# Nanobody design against an Antarcticimicrobium globin

Target, a globin from Antarcticimicrobium (possibly one domain of the protein): MLTNDLCETLPLVFQNKARIADRFYQAMFRLAPETRAHFGGGFGEQKSVFAMLIVKIAQSAGNPDALEQIARHMVEVHRRHGISAADFRIAGRALREALESSLSEGLTVRQLARWTRVADTLIQRMIALSD

Starting binder, a 121-residue nanobody (VHH): QVQLVETGGGLVQPGGSLRLSCAASGFTINALFSGWARQVPGKGLEWVSYIVNDDKIYYQDSVKGRFTISRDNAKSTVYLQMNSLKPEDTAVYYCATIVFDASLNDFVMSWGQGTQVTVSS

Backbone model:
Amino acid sequence: MLTNDLCETLPLVFQNKARIADRFYQAMFRLAPETRAHFGGGFGEQKSVFAMLIVKIAQSAGNPDALEQIARHMVEVHRRHGISAADFRIAGRALREALESSLSEGLTVRQLARWTRVADTLIQRMIALSD
Amino acid sequence: QVQLVETGGGLVQPGGSLRLSCAASGFTINALFSGWARQVPGKGLEWVSYIVNDDKIYYQDSVKGRFTISRDNAKSTVYLQMNSLKPEDTAVYYCATIVFDASLNDFVMSWGQGTQVTVSS
């Protein structure tokens, strides 16, 4: 009934991945300026990670177990770099801003809300798993 | 270098059928996304149908019940069966898939060169 069906808009969101990534990092630099040095050398690699995240989120549509597995993987990967729940909270705010500012012209309000809702849920799971 | 090759277009009468094929060379079509878009004269590019993660299928409302997408993993080929064709289905049909581009170090949408479908009485 209210499960997110992200597949309807996946190609449009994927085609905007570079804009979404750019807006995400702009928001990260504003919200947590100390993170700027981490992004200076790897723009292409960060775009690839963002593209894969977009697809993984769409693959999890309507499947809470799949979404949980994505969250656990993301926490494990970032644990090696000392990333905390507080860092994920900042990233979540940046991600919501990036999605809203990048996709408002191409998606209806309801379609955009589906993407932001699943992204928020993923971030909240990651925060919870980080203790 | 990865190429997508569409075949199966042509001229057909209204109510007729065509089957488009999209075969990959140099890679296996990615389960992540495979599908068809079309360029209708006087309009922009629009998505017709695609498969996400080998099990989630999208159809544009105007083609639901008339078009069927399928995939043959052994042949690395995606098909679009088009029945009950209408003049408004006239377009160049493009195959698309998501692939990793090593030169960009990024995932990109790869496109074929297109095949013309003309529905005319």

The site is mostly helical. Target L10, P11, F14, A51, M52 and V55 offer nonpolar surface, alongside C7, E8, K17, K47, S48 and Q59. At the start, the binder's CDR1 rests on target P11 and V55, CDR2 reaches from C7 to Q59, and CDR3 covers F14, K17, A51 and M52. Numbering is sequential along each chain rather than by an antibody scheme.

All structures and outcomes here are computed, not measured, and real binding may differ. Every swap is in the binder, and each mutant is compared with the parent sequence, meaning the best design so far.

Mutant 1. After F107W, predicted affinity is about unchanged. In CDR3, F107 lies against target F14, A51 and M52, and its backbone hydrogen-bonds to K17. The larger tryptophan keeps these contacts except M52 and adds S48, while binder N53 and K56 lose hydrogen bonds to target Q59. The parent sequence stays.

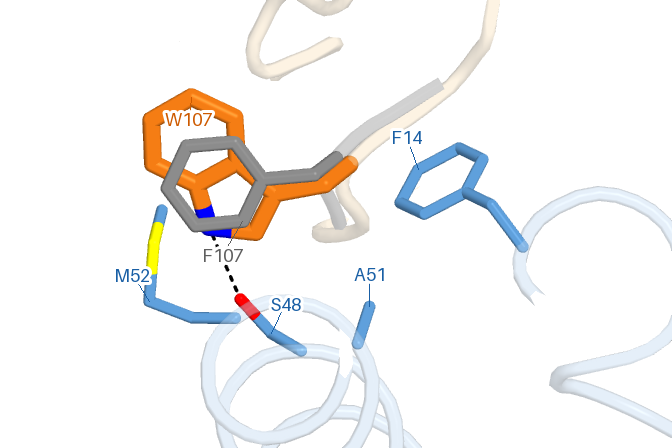
F107W beside target F14, S48, A51 and M52, with the old side chain gray, the new one orange and target residues blue. Throughout, dashed lines are the polar contacts of just the one model drawn; only those that persist from model to model count as bonds in the text.

Mutant 2. In the V52L variant, the modelled interaction is strengthened. This CDR2 side chain keeps target L10 and trades C7 for Q59. Binder L32 now reaches target M52, binder Y50 reaches L10, and binder D54 hydrogen-bonds to Q59, although backbone hydrogen bonds to target E8 and Q59 are lost. The extra carbon probably fills the space better and resettles its neighbours. V52L is carried forward.

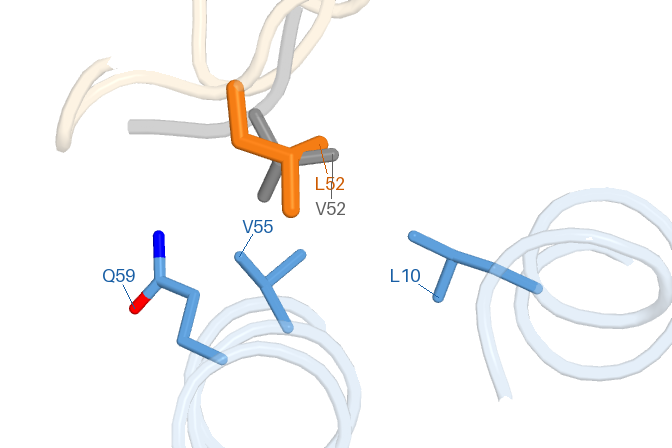
V52L with target L10, V55 and Q59, the old binder laid onto the new pose.

Mutant 3. With L52M/Y58F/N105S/F107R, the complex is expected to be less stable. Binder M52 and F58 keep their predecessors' contacts, and position 105 remains marginal. R107 gains hydrogen bonds to target S48 but leaves F14. A charge beside nonpolar target A51 and M52 may be costly, though no swap is isolated here. The mutant is dropped.

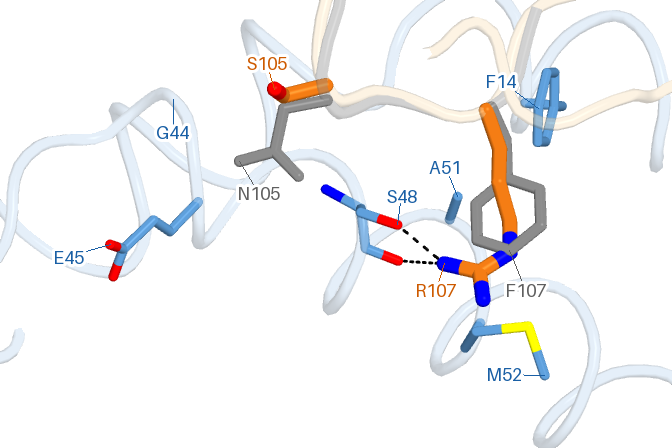
F107R and N105S with target F14, G44, E45, S48, A51 and M52.

Mutant 4. F107Y makes no real difference to predicted complex formation. Tyrosine keeps target S48, A51 and M52 and the backbone bond to K17, but loses F14. That contact therefore seems dispensable for an aromatic residue here, and its loss alone is unlikely to explain mutant 3. The parent sequence keeps F107.

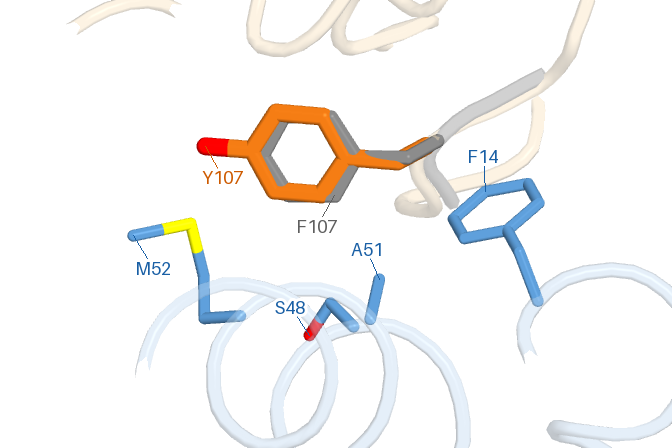
F107Y with target F14, S48, A51 and M52.

Mutant 5. Affinity after D106G is predicted to be reduced. D106, in CDR3, forms a salt bridge with target K17, rests against K47 and hydrogen-bonds to the S48 backbone. Glycine only grazes S48, and binder F107 also loses touch with it. Removing the carboxylate appears to release a polar anchor, and D106 is retained.

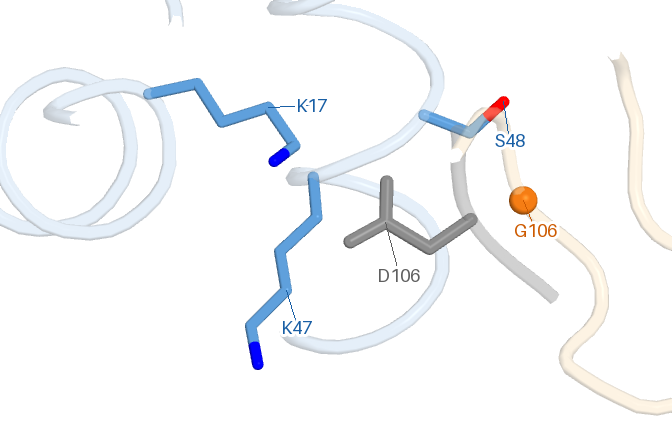
D106G with target K17, K47 and S48.

Mutant 6. In the D54Y/Y58L/I98S/F100Y variant, the computed interaction is weakened. In CDR2, Y54 loses the aspartate's hold on target Q59, and L58 keeps C7 but not E8. In CDR3, S98 still meets target F14, Y100 only brushes S48, and D106 loses its bond to the S48 backbone. Any of these losses could contribute, and none of the swaps is kept.

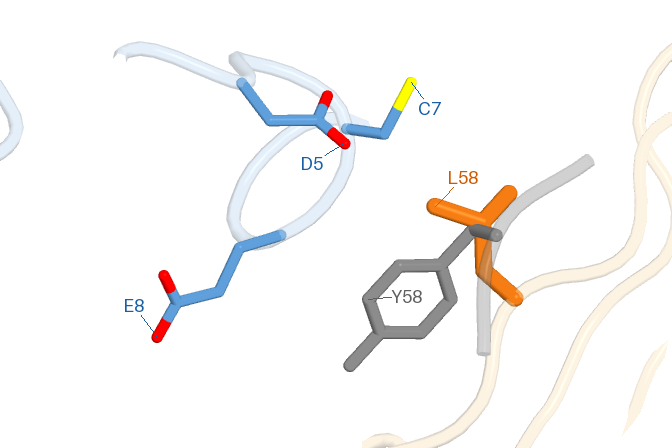
Y58L with target D5, C7 and E8.

Mutant 7. Given L32V/Y50K/K56S/F100Y, the complex is expected to be far less stable, and no reliable binding arrangement emerges. In the parent sequence, L32 covers target M52 and V55, K56 touches C7, and F100 touches S48. Binder Y50 spans target C7, L10 and P11 and hydrogen-bonds to the C7 backbone. Lysine may be a poor substitute for that ring, but the cause is unresolved. The mutant is set aside.

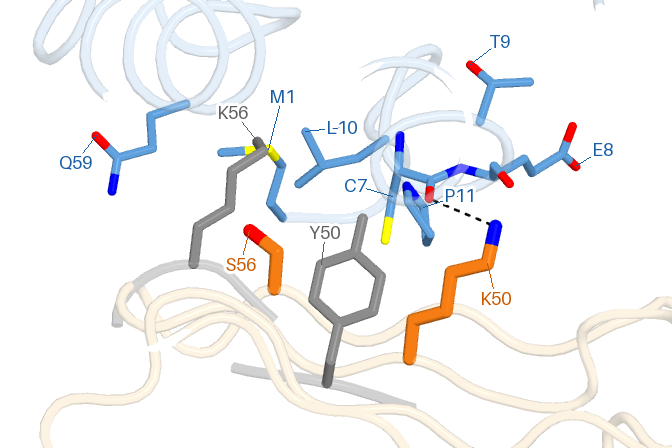
Y50K and K56S with target M1, C7, E8, T9, L10, P11 and Q59.

Mutant 8. For F33L/V99T/L104E/F107W, the predicted consequence for complex formation is a gain. L33, in CDR1, only skims target P11, where phenylalanine was in firm contact. CDR3 positions 99 and 104 have no lasting target contact before or after. W107 covers target F14, S48, A51 and M52 as F107 did, without the backbone bond to K17. These contacts do not explain the gain, and F107W alone was about neutral in an earlier background. All four swaps join V52L in the parent sequence.

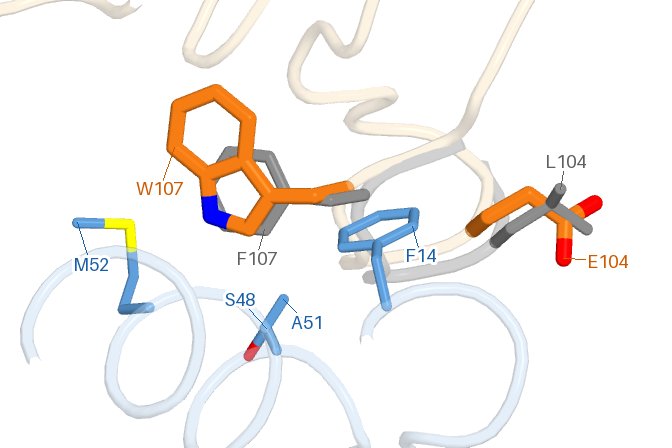
F107W and L104E with target F14, S48, A51 and M52.

Mutant 9. After N105S, predicted affinity is essentially unchanged. The CDR3 asparagine grazes target S48, and serine grazes G44 and S48. Both are small, polar and peripheral, so little seems to depend on the choice. N105 stays.

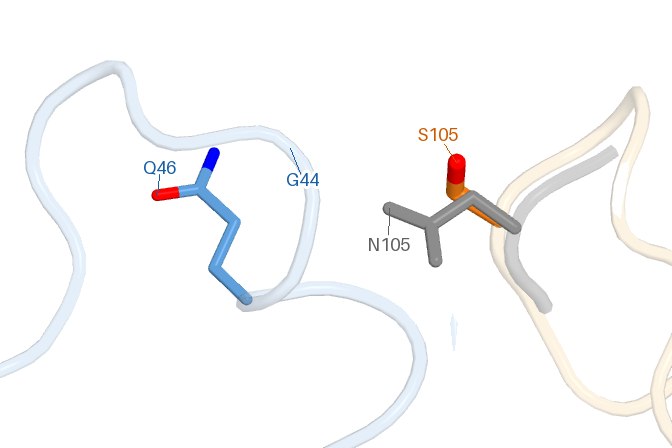
N105S with target G44 and Q46.

Mutant 10. In the I57T/E104D/D106I/M109P variant, the modelled interaction is greatly weakened, and the binder cannot be placed with confidence. Binder I57 and E104 had no stable contacts to lose. Isoleucine cannot reproduce the D106 salt bridge to target K17, and proline replaces a methionine lying on target F14 and may distort CDR3. Both are plausible causes. The parent sequence stands.

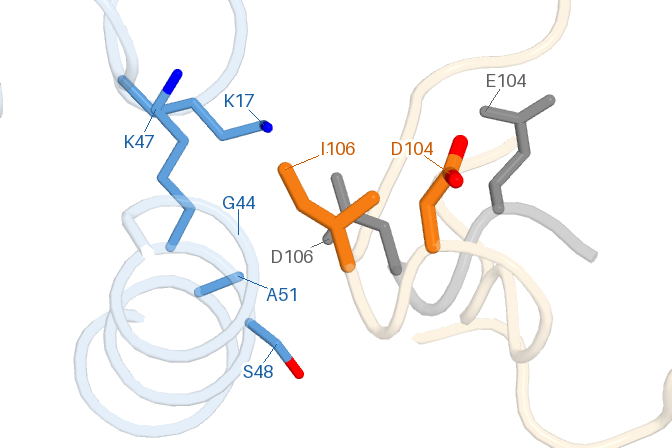
D106I and E104D with target K17, G44, K47, S48 and A51.

Mutant 11. With D106A, the complex is expected to be much less stable. Alanine keeps none of the aspartate's contacts with target K17, K47 and S48. Since it is less flexible than glycine, this suggests that the missing carboxylate, rather than a looser loop, also explains mutant 5. The swap is discarded.

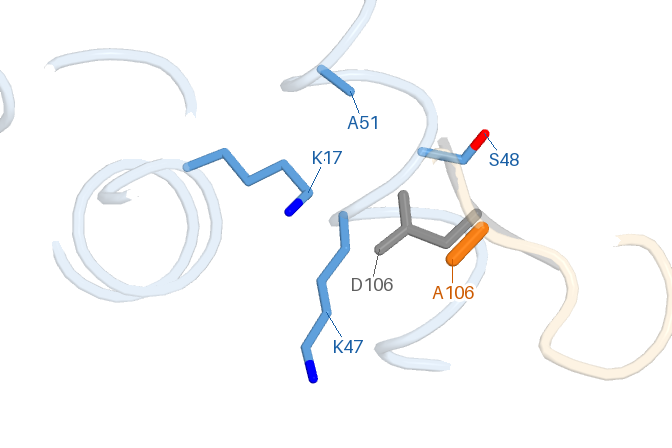
D106A with target K17, K47, S48 and A51.

Mutant 12. L32M/N53D/K56E/F100I brings a large predicted loss in complex formation, with no dependable placement of the binder. In the parent sequence, L32 sits on target M52 and V55, N53 hydrogen-bonds to Q59, and F100 grazes S48. Binder K56 lies along target T3, C7 and Q59 and bonds to the A61 backbone. Glutamate cannot donate such a bond, and two added acids near binder D54 may repel one another, though neither idea is tested separately. Nothing is carried forward.

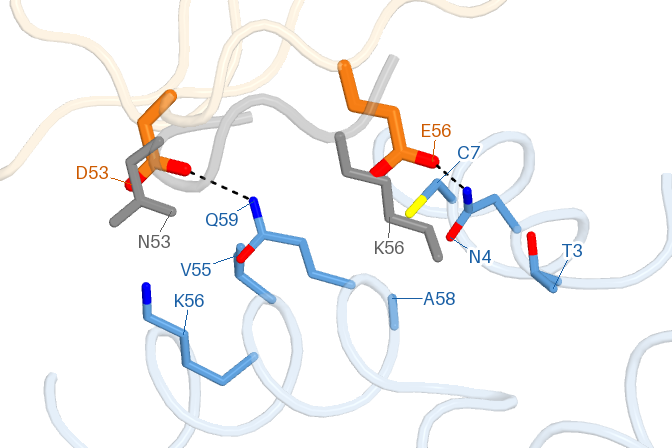
K56E and N53D with target T3, N4, C7, V55, K56, A58 and Q59.

Mutant 13. Affinity after L32M/Y58H/D106F/W107V is predicted to be sharply reduced, and the modelled arrangement is too uncertain to give new contacts. The swaps alter the residues on target M52 and V55 (L32) and on C7 and E8 (Y58), remove the acid facing K17, and shrink the large ring over F14 and A51. Losing D106 is costly by itself, so the other three cannot be judged. The parent sequence stays.

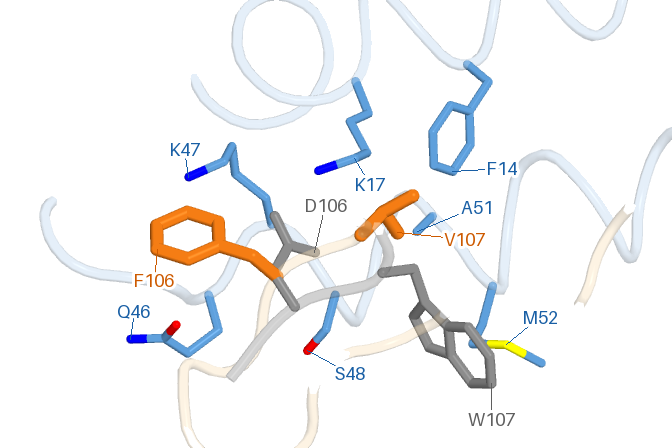
W107V and D106F with target F14, K17, Q46, K47, S48, A51 and M52, the variant laid onto the earlier design's pose.

Mutant 14. In the D106K variant, the computed interaction is much weaker. Lysine touches only target S48, and the binder shifts. Binder L33 gains target P11 and framework W47 gains L12 and Q15, while binder L32 leaves target M52 and binder Y50 leaves C7 and L10. Beyond losing the salt bridge, the new positive charge is probably repelled by target K17 and K47. The swap is not kept.

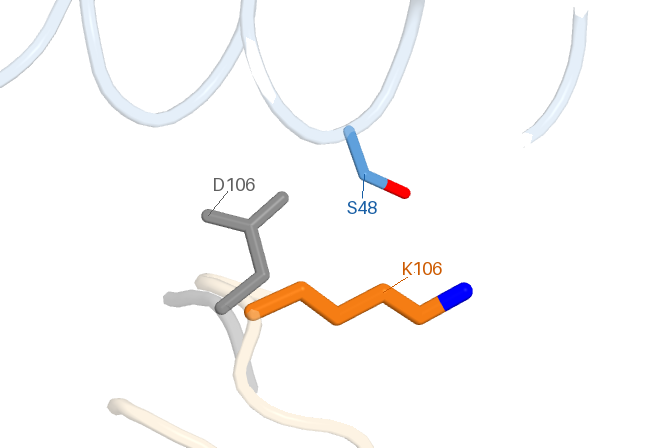
D106K with target S48, the old binder laid onto the new pose.

Mutant 15. With D54G/I57E/F100L/D106E, the complex is expected to be far less stable. Binder G54 and N53 no longer hydrogen-bond to target Q59, and binder Y50 leaves L10. E57 and L100 make no lasting contact, while binder L33 and M109 pick up target P11. E106 keeps the negative charge but loses the salt bridge and merely brushes target S48. Side-chain length may therefore matter too, although the accompanying swaps cloud that reading. The mutant is dropped.

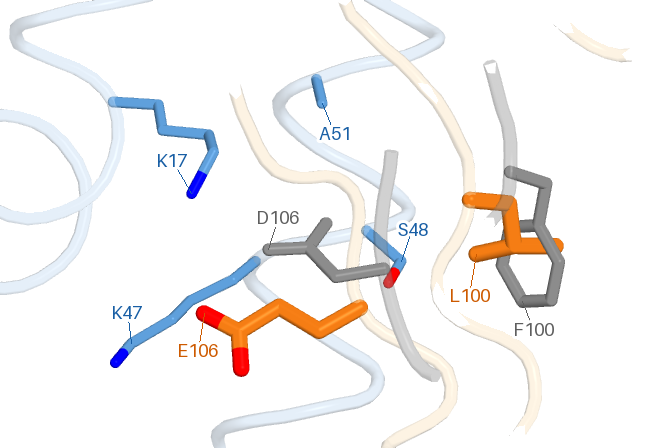
D106E and F100L with target K17, K47, S48 and A51.

The best design is mutant 8, which carries F33L/V52L/V99T/L104E/F107W relative to the start. It is predicted to bind far better than the starting nanobody, with moderate confidence in the modelled interface.

Final sequence: QVQLVETGGGLVQPGGSLRLSCAASGFTINALLSGWARQVPGKGLEWVSYILNDDKIYYQDSVKGRFTISRDNAKSTVYLQMNSLKPEDTAVYYCATITFDASENDWVMSWGQGTQVTVSS

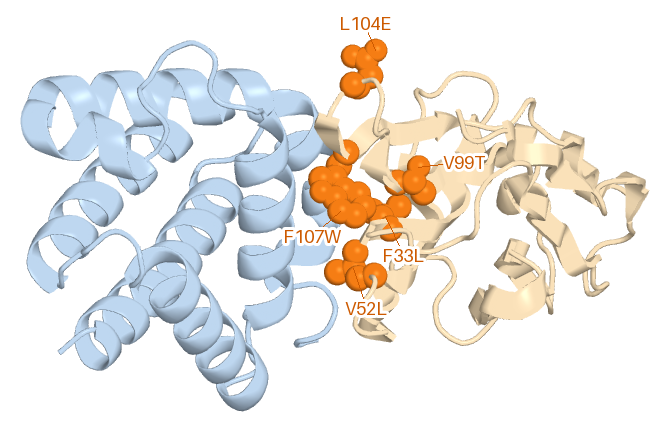
The whole final complex, with the target pale blue, the binder pale orange and side chains that differ from the start as orange spheres.

The predictions favor, most clearly, an aspartate at binder 106, paired with target K17 and bonded to the S48 backbone. At binder 107 they favor an aromatic ring over target A51 and M52, with phenylalanine, tyrosine and tryptophan about equal as single swaps. At binder 52, leucine is preferred to valine against target L10.

The rest of the modelled interface uses nonpolar side chains at binder L32 (on target M52 and V55) and at I98 and M109 (on F14). Aromatic binder W47, Y50 and Y58 cover the target's C7 to P11 stretch, and polar binder N53, D54 and K56 engage Q59 and A61. None of these is tested by a single swap, so keeping them is the cautious choice. The predictions argue against removing or reversing the charge at binder 106, and against changing several of these contact residues at once.